The surface covered by this binder is a strongly acidic patch on a metallophosphoesterase family protein from Halobacterium. Most of the patch is helical, with loops and a strand at its margins, and a few nonpolar side chains lie among its carboxylates. The binder is a 71-residue minibinder that meets it with two helices. Every structure and outcome described here is a computational prediction, with no measurement behind it.

Target sequence: MRSIALVSDTHIPSQADELPDFAEVEIEDADIVVHAGDFDSTDAYEAIRDLADEDFVAVSGNADPTQIGLPRVDSLWVEDVQFVVTHGNGSLDNYDERVVSAVKDARDDPDAIGMCGHTHELRDRRVDGVRLLNPGSATGADPADSASLLLVDVDGSEVSVEARWR

Starting binder sequence: HESEYDRYKKKFKPVRKLKNFLYYAGMDKADRMEDKEERAAMESATASIHHFFRGILALMKAELARLKAQQ

Modelled complex:
Amino acid sequence: MRSIALVSDTHIPSQADELPDFAEVEIEDADIVVHAGDFDSTDAYEAIRDLADEDFVAVSGNADPTQIGLPRVDSLWVEDVQFVVTHGNGSLDNYDERVVSAVKDARDDPDAIGMCGHTHELRDRRVDGVRLLNPGSATGADPADSASLLLVDVDGSEVSVEARWR
Amino acid sequence: HESEYDRYKKKFKPVRKLKNFLYYAGMDKADRMEDKEERAAMESATASIHHFFRGILALMKAELARLKAQQ
Repeated sequence: MRSIALVSDTHIPSQADELPDFAEVEIEDADIVVHAGDFDSTDAYEAIRDLADEDFVAVSGNADPTQIGLPRVDSLWVEDVQFVVTHGNGSLDNYDERVVSAVKDARDDPDAIGMCGHTHELRDRRVDGVRLLNPGSATGADPADSASLLLVDVDGSEVSVEARWR
Repeated sequence: HESEYDRYKKKFKPVRKLKNFLYYAGMDKADRMEDKEERAAMESATASIHHFFRGILALMKAELARLKAQQ
């Protein structure tokens, strides 16, 4: 069994000075950390990467400096499950369609799960046959009501998702 | 054979694990409290301990950087 801390939209320092304690702890304790974009600064990227230790996957969001050098889409295999990570940059009007398209384009497994951000909305929903996980904003950046993240446990092909918020 | 850097680096992870264990234990205890003021007091105490250990880990990182530069 492997654990993933899925976080996104941290917006440091533009909307928050630092990660909340619960998010820091979950990032440090997980086997793998996935950040779905919008760090807002190179310093925040480096700080979160350092907390995540060795196994860190991140993609670029709208607010990220290009100098960080993050891909717009990435994927990873955890045991028997593929995850596709995409921030969902662009208008909110077509967000679901755009994210589903990005997952379908990048996946090798038709059962791949999407990990996304941008909306700051904590969400676990199937759209057009694709399960999409959005951890919300780990710092509670507007318009989020709370700071949140998702804990994803993978055991072979079995996936368990729990939300954490404050 | 183990350098001073390697020996000191091995101390980092257990201290981090202790910091995180104390956070989980304190917040779990606070969640079980029915009294609002007792819960707030427990959360505050938990945060203070957590931040103290975060400071210790920051000092340990600075010392690791110093030891690495002396290799």

The target's helical stretch from Asp21 to Asp29 forms the middle of the site. The binder's first helix faces it with Arg16, Lys19, Asn20, Tyr23 and Tyr24, and the second with His50, His51 and Arg54. Each step is made on, and compared with, the current lead, which is initially the starting design. Mutations always refer to the binder.

## Step 1: Lys19 to Glu

Changing Lys19 to Glu in the first helix gives a large predicted loss. The lysine forms salt bridges with the target's Glu24 and Glu28, whereas the variant cannot be placed on the target with confidence. Charge repulsion is the likely cause, since a carboxylate now stands where a positive group paired with the target's acids. Lys19 is retained.

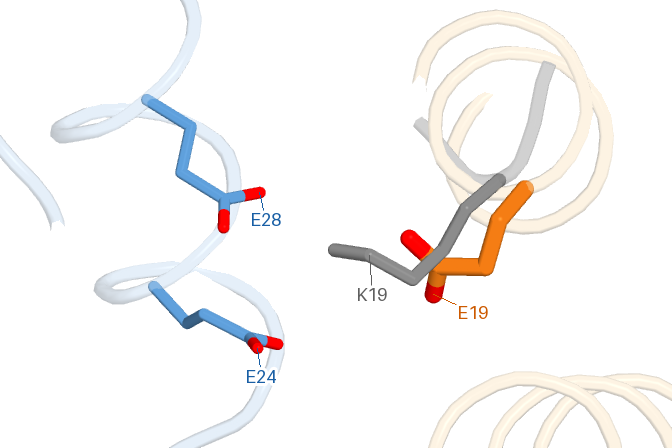
Lys19 to Glu, laid onto the earlier design's pose beside the target's Glu24 and Glu28, with the old side chain gray, the new one orange and target residues blue. In every panel, a dashed line is a polar contact in that particular model; the text follows the consensus of the predictions, so the two can differ.

## Step 2: Tyr24 to Arg and Glu34 to Lys

With Tyr24 changed to Arg and Glu34 to Lys, the modelled interface improves. Tyr24, in the first helix, lies against the target's Val25, Glu26 and Asp29 and hydrogen-bonds to both acids. Arginine keeps the Val25 contact and turns those hydrogen bonds into salt bridges. Elsewhere, binder Asn20 settles against Asp29, and binder Arg54 loses its pairing with Glu18.

Position 34, in a loop, has no lasting target contact with either side chain. Arg24 offers the more direct explanation, but both mutations make the binder more positive, and their effects are not separated. Both enter the current lead.

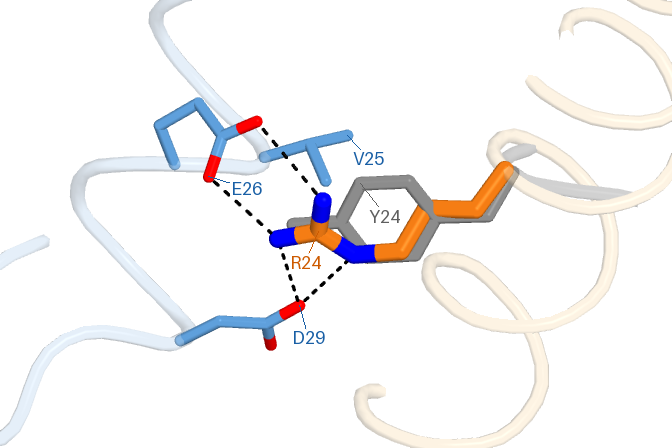
Tyr24 to Arg, shown with the target's Val25, Glu26 and Asp29.

## Step 3: Arg16 to Gly and Arg54 to Lys

Mutating Arg16 to Gly and Arg54 to Lys is predicted to be strongly deleterious. In the current lead, Arg16 rests on the target's Glu28 and pairs with Asp53, while Arg54 bridges Asp21 and Glu24. The variant yields no reliable binding geometry. Glycine removes a side chain and tends to destabilize helices, and lysine offers fewer hydrogen-bonding directions than arginine. Either could contribute, and neither is kept.

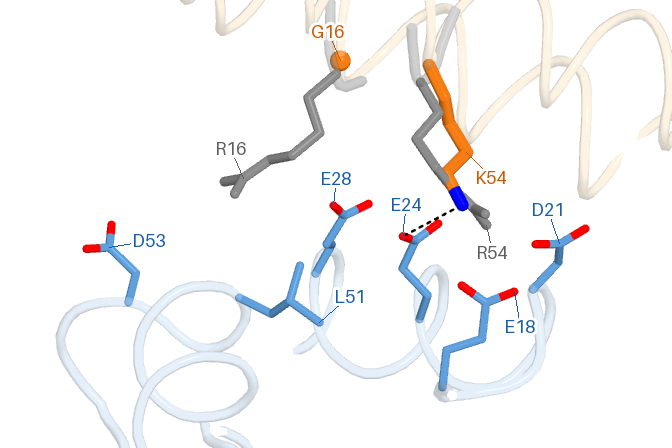
Arg16 to Gly and Arg54 to Lys, with target residues including Asp21, Glu24, Glu28 and Asp53.

## Step 4: Ala47 to Thr

Ala47 to Thr, in the second helix, is predicted to be neutral. Alanine only grazes the target's Asp21, and threonine does the same, its hydroxyl finding no steady partner on the target. The lead keeps alanine.

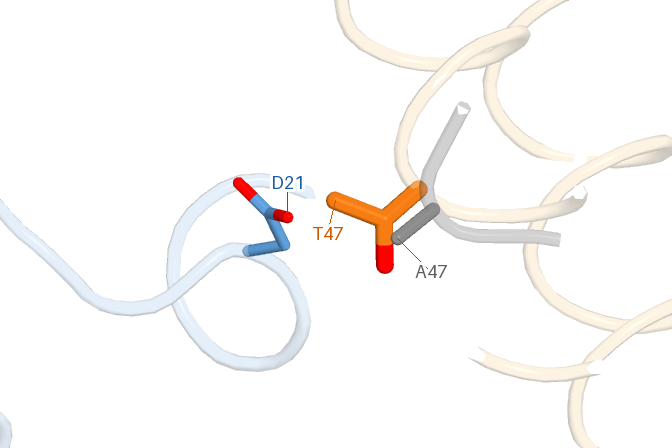
Ala47 to Thr, beside the target's Asp21.

## Step 5: Arg16 to Met and Arg54 to Phe

The variant with Arg16 changed to Met and Arg54 to Phe underperforms in silico. Methionine preserves the packing against the target's Glu28 but cannot pair with Asp53. Phenylalanine merely brushes Asp21 and Glu24, where arginine formed salt bridges. Losing positive charge opposite an acidic surface plausibly explains the result, although each position's share is unknown. Both arginines stay.

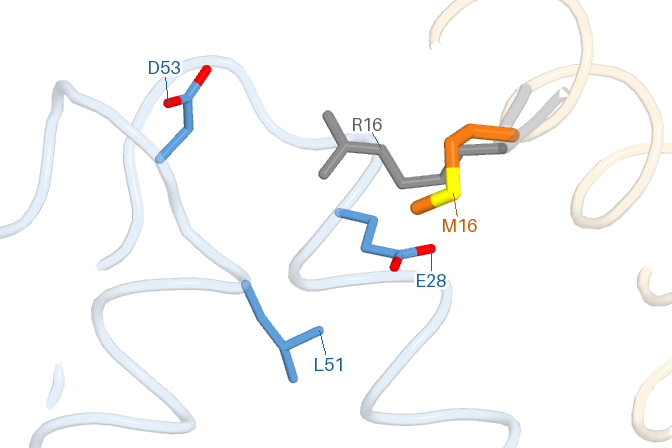
Arg16 to Met, shown with the target's Glu28, Leu51 and Asp53.

## Step 6: Pro14 to Ala and Lys19 to Phe

Combining Pro14 to Ala with Lys19 to Phe produces neither a predicted gain nor a loss. Position 14, in the first helix, has no steady target contact before or after. Phe19 gives up the salt bridges to the target's Glu24 and Glu28 and makes no lasting contact of its own.

The surrounding contacts rearrange. Binder Arg54 trades Asp21 for Glu28, Arg24 leans on Asp29, and Met27 meets the target's Arg166. Meanwhile, binder Arg16 releases Asp53, and His50 loses its hydrogen bond to Glu24. A neutral pair can hide opposing effects, and this one is not carried forward.

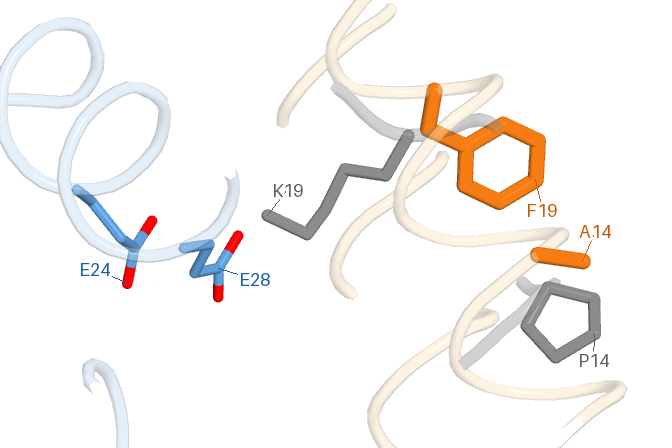
Pro14 to Ala and Lys19 to Phe, with the target's Glu24 and Glu28.

## Step 7: Pro14 to Ala

On its own, Pro14 to Ala is predicted to be beneficial. The contacts do not explain this: alanine stays clear of the target, and binder Arg16 even loses its salt bridge to Asp53. Proline lacks a backbone amide hydrogen and disrupts helices, so alanine may steady the helix that presents much of the binding face. The result also suggests that Phe19 cancelled this benefit in step 6. Ala14 joins the current lead.

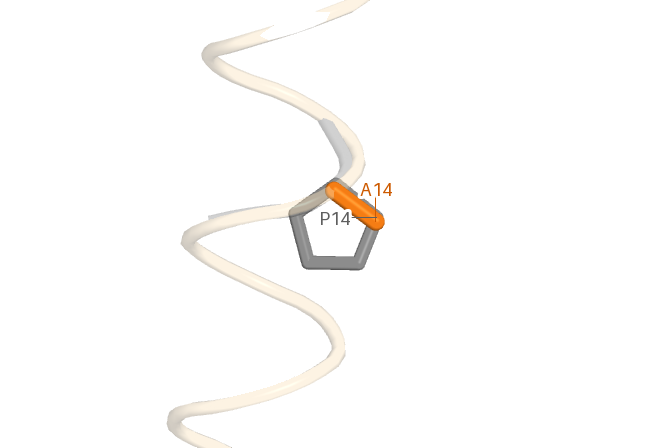
Pro14 to Ala, with no target residue near enough to be drawn.

## Step 8: His50 to Phe

Replacing His50 with Phe in the second helix leaves the prediction about level. Histidine lies against the target's Asp21 and hydrogen-bonds to Glu24. Phenylalanine cannot make that bond but spreads over Asp21, Glu24 and Val25, so broader packing may offset the lost polar contact. His50 remains.

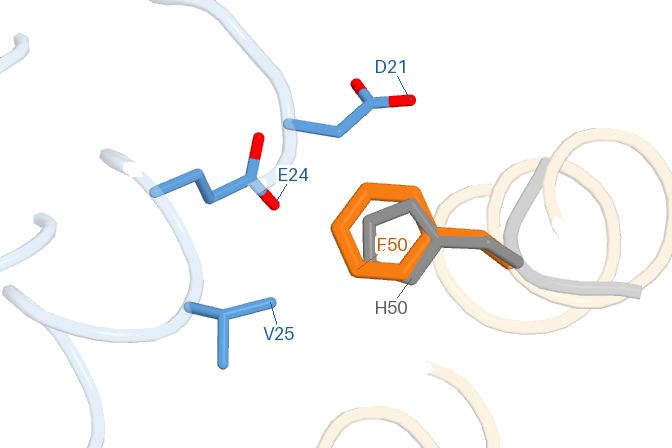
His50 to Phe, shown with the target's Asp21, Glu24 and Val25.

## Step 9: Ala47 to Thr and His50 to Phe

Together, Ala47 to Thr and His50 to Phe are neutral in silico. Thr47 lightly touches the target's Asp21, which alanine does not steadily reach in this lead, and Phe50 again exchanges the hydrogen bond for wider packing. A salt bridge from binder Asp31 to the target's Arg166 disappears. The mutations show no sign of cooperating, and neither is adopted.

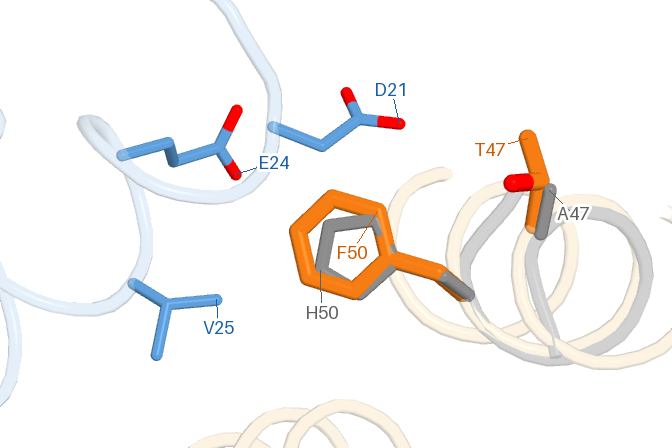
Ala47 to Thr and His50 to Phe, with the target's Asp21, Glu24 and Val25.

## Step 10: Lys13 to Asn and Asp31 to Ser

Lys13 to Asn with Asp31 to Ser, both in the first helix, makes little predicted difference. Lys13 skims the target's Asp53 and Glu54, and Asp31 pairs with Arg166; neither replacement holds a target contact. These interactions lie at the edges of the site, where exposure to water may limit their value. The lead is unchanged.

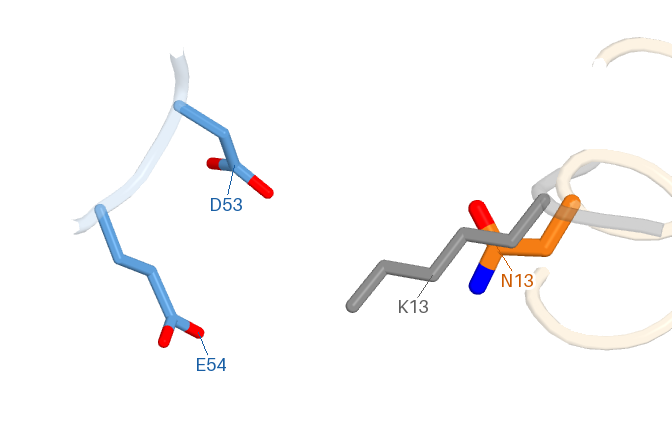
Lys13 to Asn, beside the target's Asp53 and Glu54.

## Step 11: Glu2 to Leu

The mutation of Glu2 to Leu is predicted to be neutral. Neither side chain engages the target from this loop at the binder's N-terminus, and removing a negative charge here brings no evident benefit. Glu2 stays.

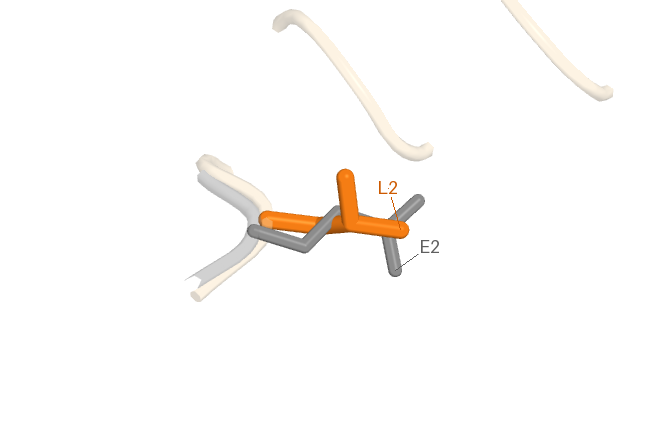
Glu2 to Leu, with no target residue close enough to show.

## Step 12: Arg16 to Phe and Arg54 to Lys

When Arg16 becomes Phe and Arg54 becomes Lys, the modelled interface deteriorates sharply. Phe16 still lies against the target's Glu28, but without a complementary charge. Lys54 holds Glu24 and lets go of Asp21. Binder Lys19 also loses its salt bridge to Glu24, while His51 comes to rest on Asp21.

Both variants containing Lys54 fare very poorly in the predictions, which hints that arginine's broad guanidinium group is better at spanning neighboring carboxylates. Both also alter position 16, however, so the cause remains uncertain. The pair is discarded.

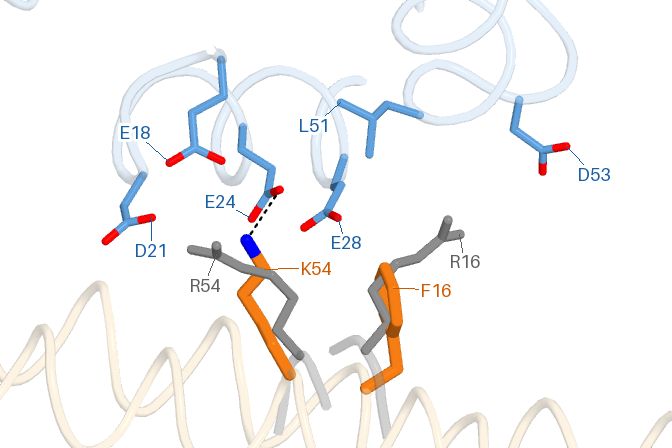
Arg16 to Phe and Arg54 to Lys, with target residues including Asp21, Glu24 and Glu28.

## Step 13: Asp35 to Ser

Asp35 to Ser has essentially no predicted effect. This loop position makes no sustained contact with the target as either residue, so the mutation has little to act on. It is not carried forward.

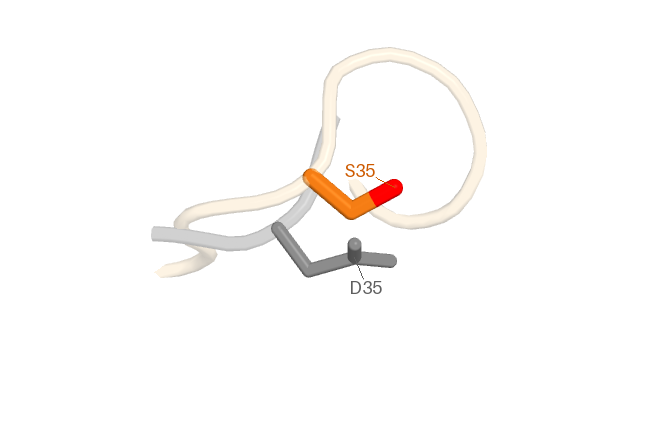
Asp35 to Ser, with no target residue within drawing range.

## Step 14: Ala47 to Thr

Ala47 to Thr, now alone on the lead containing Ala14, performs on a par with it in silico. Threonine adds only a glancing contact with the target's Asp21, apparently too little to matter. Alanine is retained.

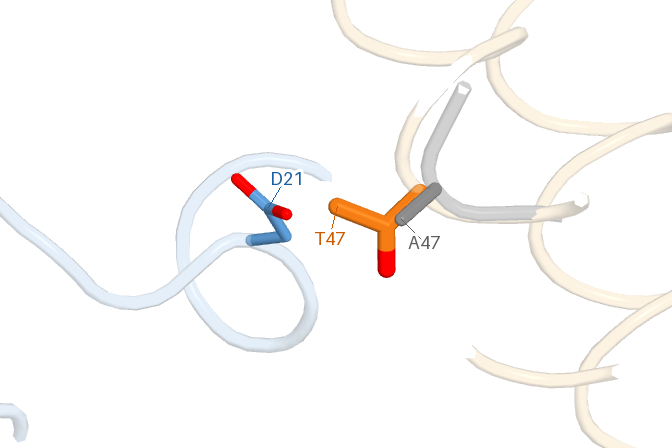
Ala47 to Thr, shown next to the target's Asp21.

## Step 15: Arg16 to Lys and Asn20 to Arg

Substituting Lys for Arg16 and Arg for Asn20 brings a large predicted loss. Lys16 only just reaches the target's Glu28, against which arginine packed. Asn20 fits against Val25 and Asp29 and hydrogen-bonds to Glu28 and Asp29. Arg20 rests on Glu28 and forms a salt bridge with Asp29, but gives up the Val25 contact and the hydrogen bond to Glu28. Elsewhere, binder Arg54 regains Glu18, and Asp31 loses Arg166.

The binder has become more positive, so charge alone is evidently insufficient. The compact amide may fit position 20 better, though Lys16 could also be responsible. Neither mutation is kept.

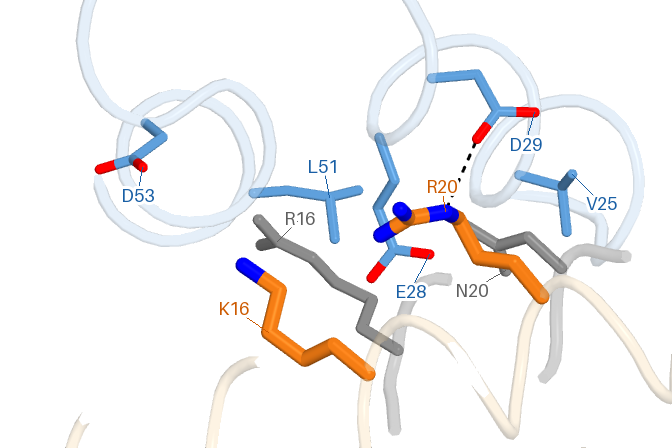
Arg16 to Lys and Asn20 to Arg, with target residues including Val25, Glu28 and Asp29.

## Step 16: Asp31 to Glu

Lengthening Asp31 to Glu is neutral in the prediction. The glutamate fails to maintain the salt bridge with the target's Arg166, while binder Arg54 picks up Glu18 and binder Lys61 pairs with Asp50. These gains may compensate, although step 10 also suggests that the Arg166 bridge is dispensable. Asp31 remains.

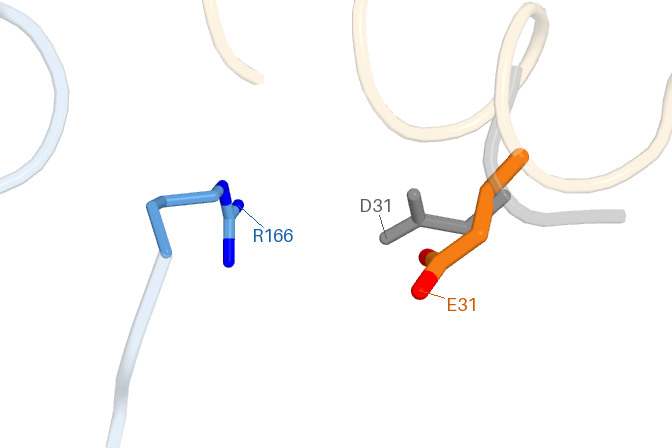
Asp31 to Glu, beside the target's Arg166.

## Step 17: Lys19 to Asn

Lys19 to Asn is predicted to be deleterious. The shorter, uncharged side chain loses the salt bridges to the target's Glu24 and Glu28. As with Phe19, binder Arg54 switches from Asp21 to Glu28, and His50 loses its hydrogen bond to Glu24. New packing of His51 on Asp21 and Arg54 on Glu24 does not make up the difference. Across the variants tried, removing the positive charge appears costly and reversing it more so. Lys19 stays.

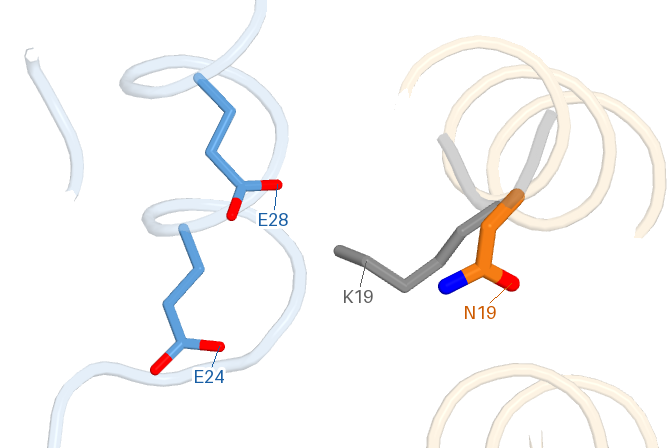
Lys19 to Asn, shown with the target's Glu24 and Glu28.

## Step 18: Tyr23 to Trp

With Tyr23 changed to Trp in the first helix, the modelled interface is about as good as before. Tyrosine covers the target's Asp21, Phe22 and Val25 and hydrogen-bonds to the backbone of Phe22. Tryptophan keeps that packing and extends to Arg166, but the backbone bond is lost, as is the salt bridge from binder Asp31 to Arg166. Either ring seems to suit this partly nonpolar spot, and Tyr23 is retained.

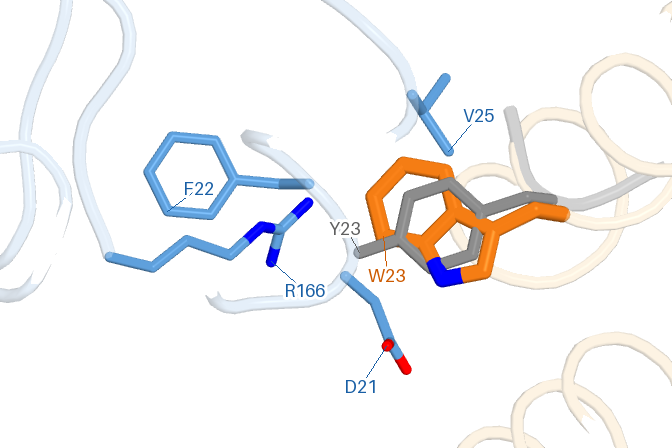
Tyr23 to Trp, with the target's Asp21, Phe22, Val25 and Arg166.

## The resulting design

The best design is the lead from step 7, carrying Pro14 to Ala, Tyr24 to Arg and Glu34 to Lys. It far outperforms the starting design in silico, and its interface is predicted with confidence.

Final binder sequence: HESEYDRYKKKFKAVRKLKNFLYRAGMDKADRMKDKEERAAMESATASIHHFFRGILALMKAELARLKAQQ

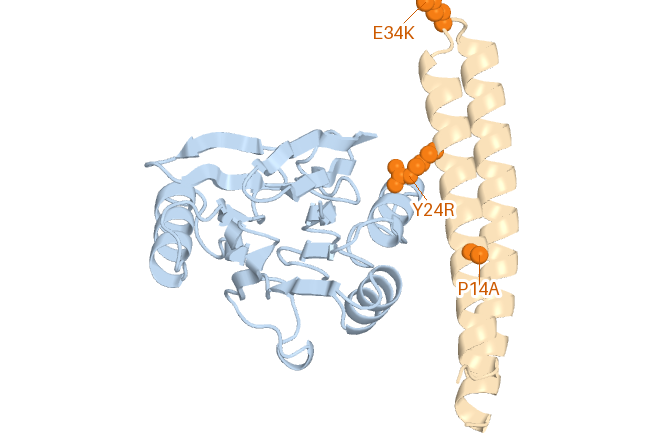
The final complex, with the target pale blue, the binder pale orange and the side chains that differ from the start as orange spheres.

## What the target asks of a binder

The predictions favor long, positive side chains placed where they can span neighboring target carboxylates: Lys19 at Glu24 and Glu28, Arg24 at Glu26 and Asp29, and Arg54 at Asp21 and Glu24. Arg16 against Glu28 and the compact, hydrogen-bonding Asn20 at Glu28 and Asp29 complete this network. The evidence is most direct for Lys19, since positions 16, 20, 24 and 54 change only in pairs.

The modelled interface also favors an aromatic ring at position 23, over the target's Phe22 and Val25, accepts His or Phe at 50, and benefits from alanine in place of proline at 14. The mutations tried at binder positions 2, 13, 31, 35 and 47 make little predicted difference.

The predictions argue against an acidic or uncharged residue at 19, against replacing Arg16 and Arg54 together, and against assuming that any positive residue will do. This surface appears to reward charge when the side chain carrying it also has the right reach and shape.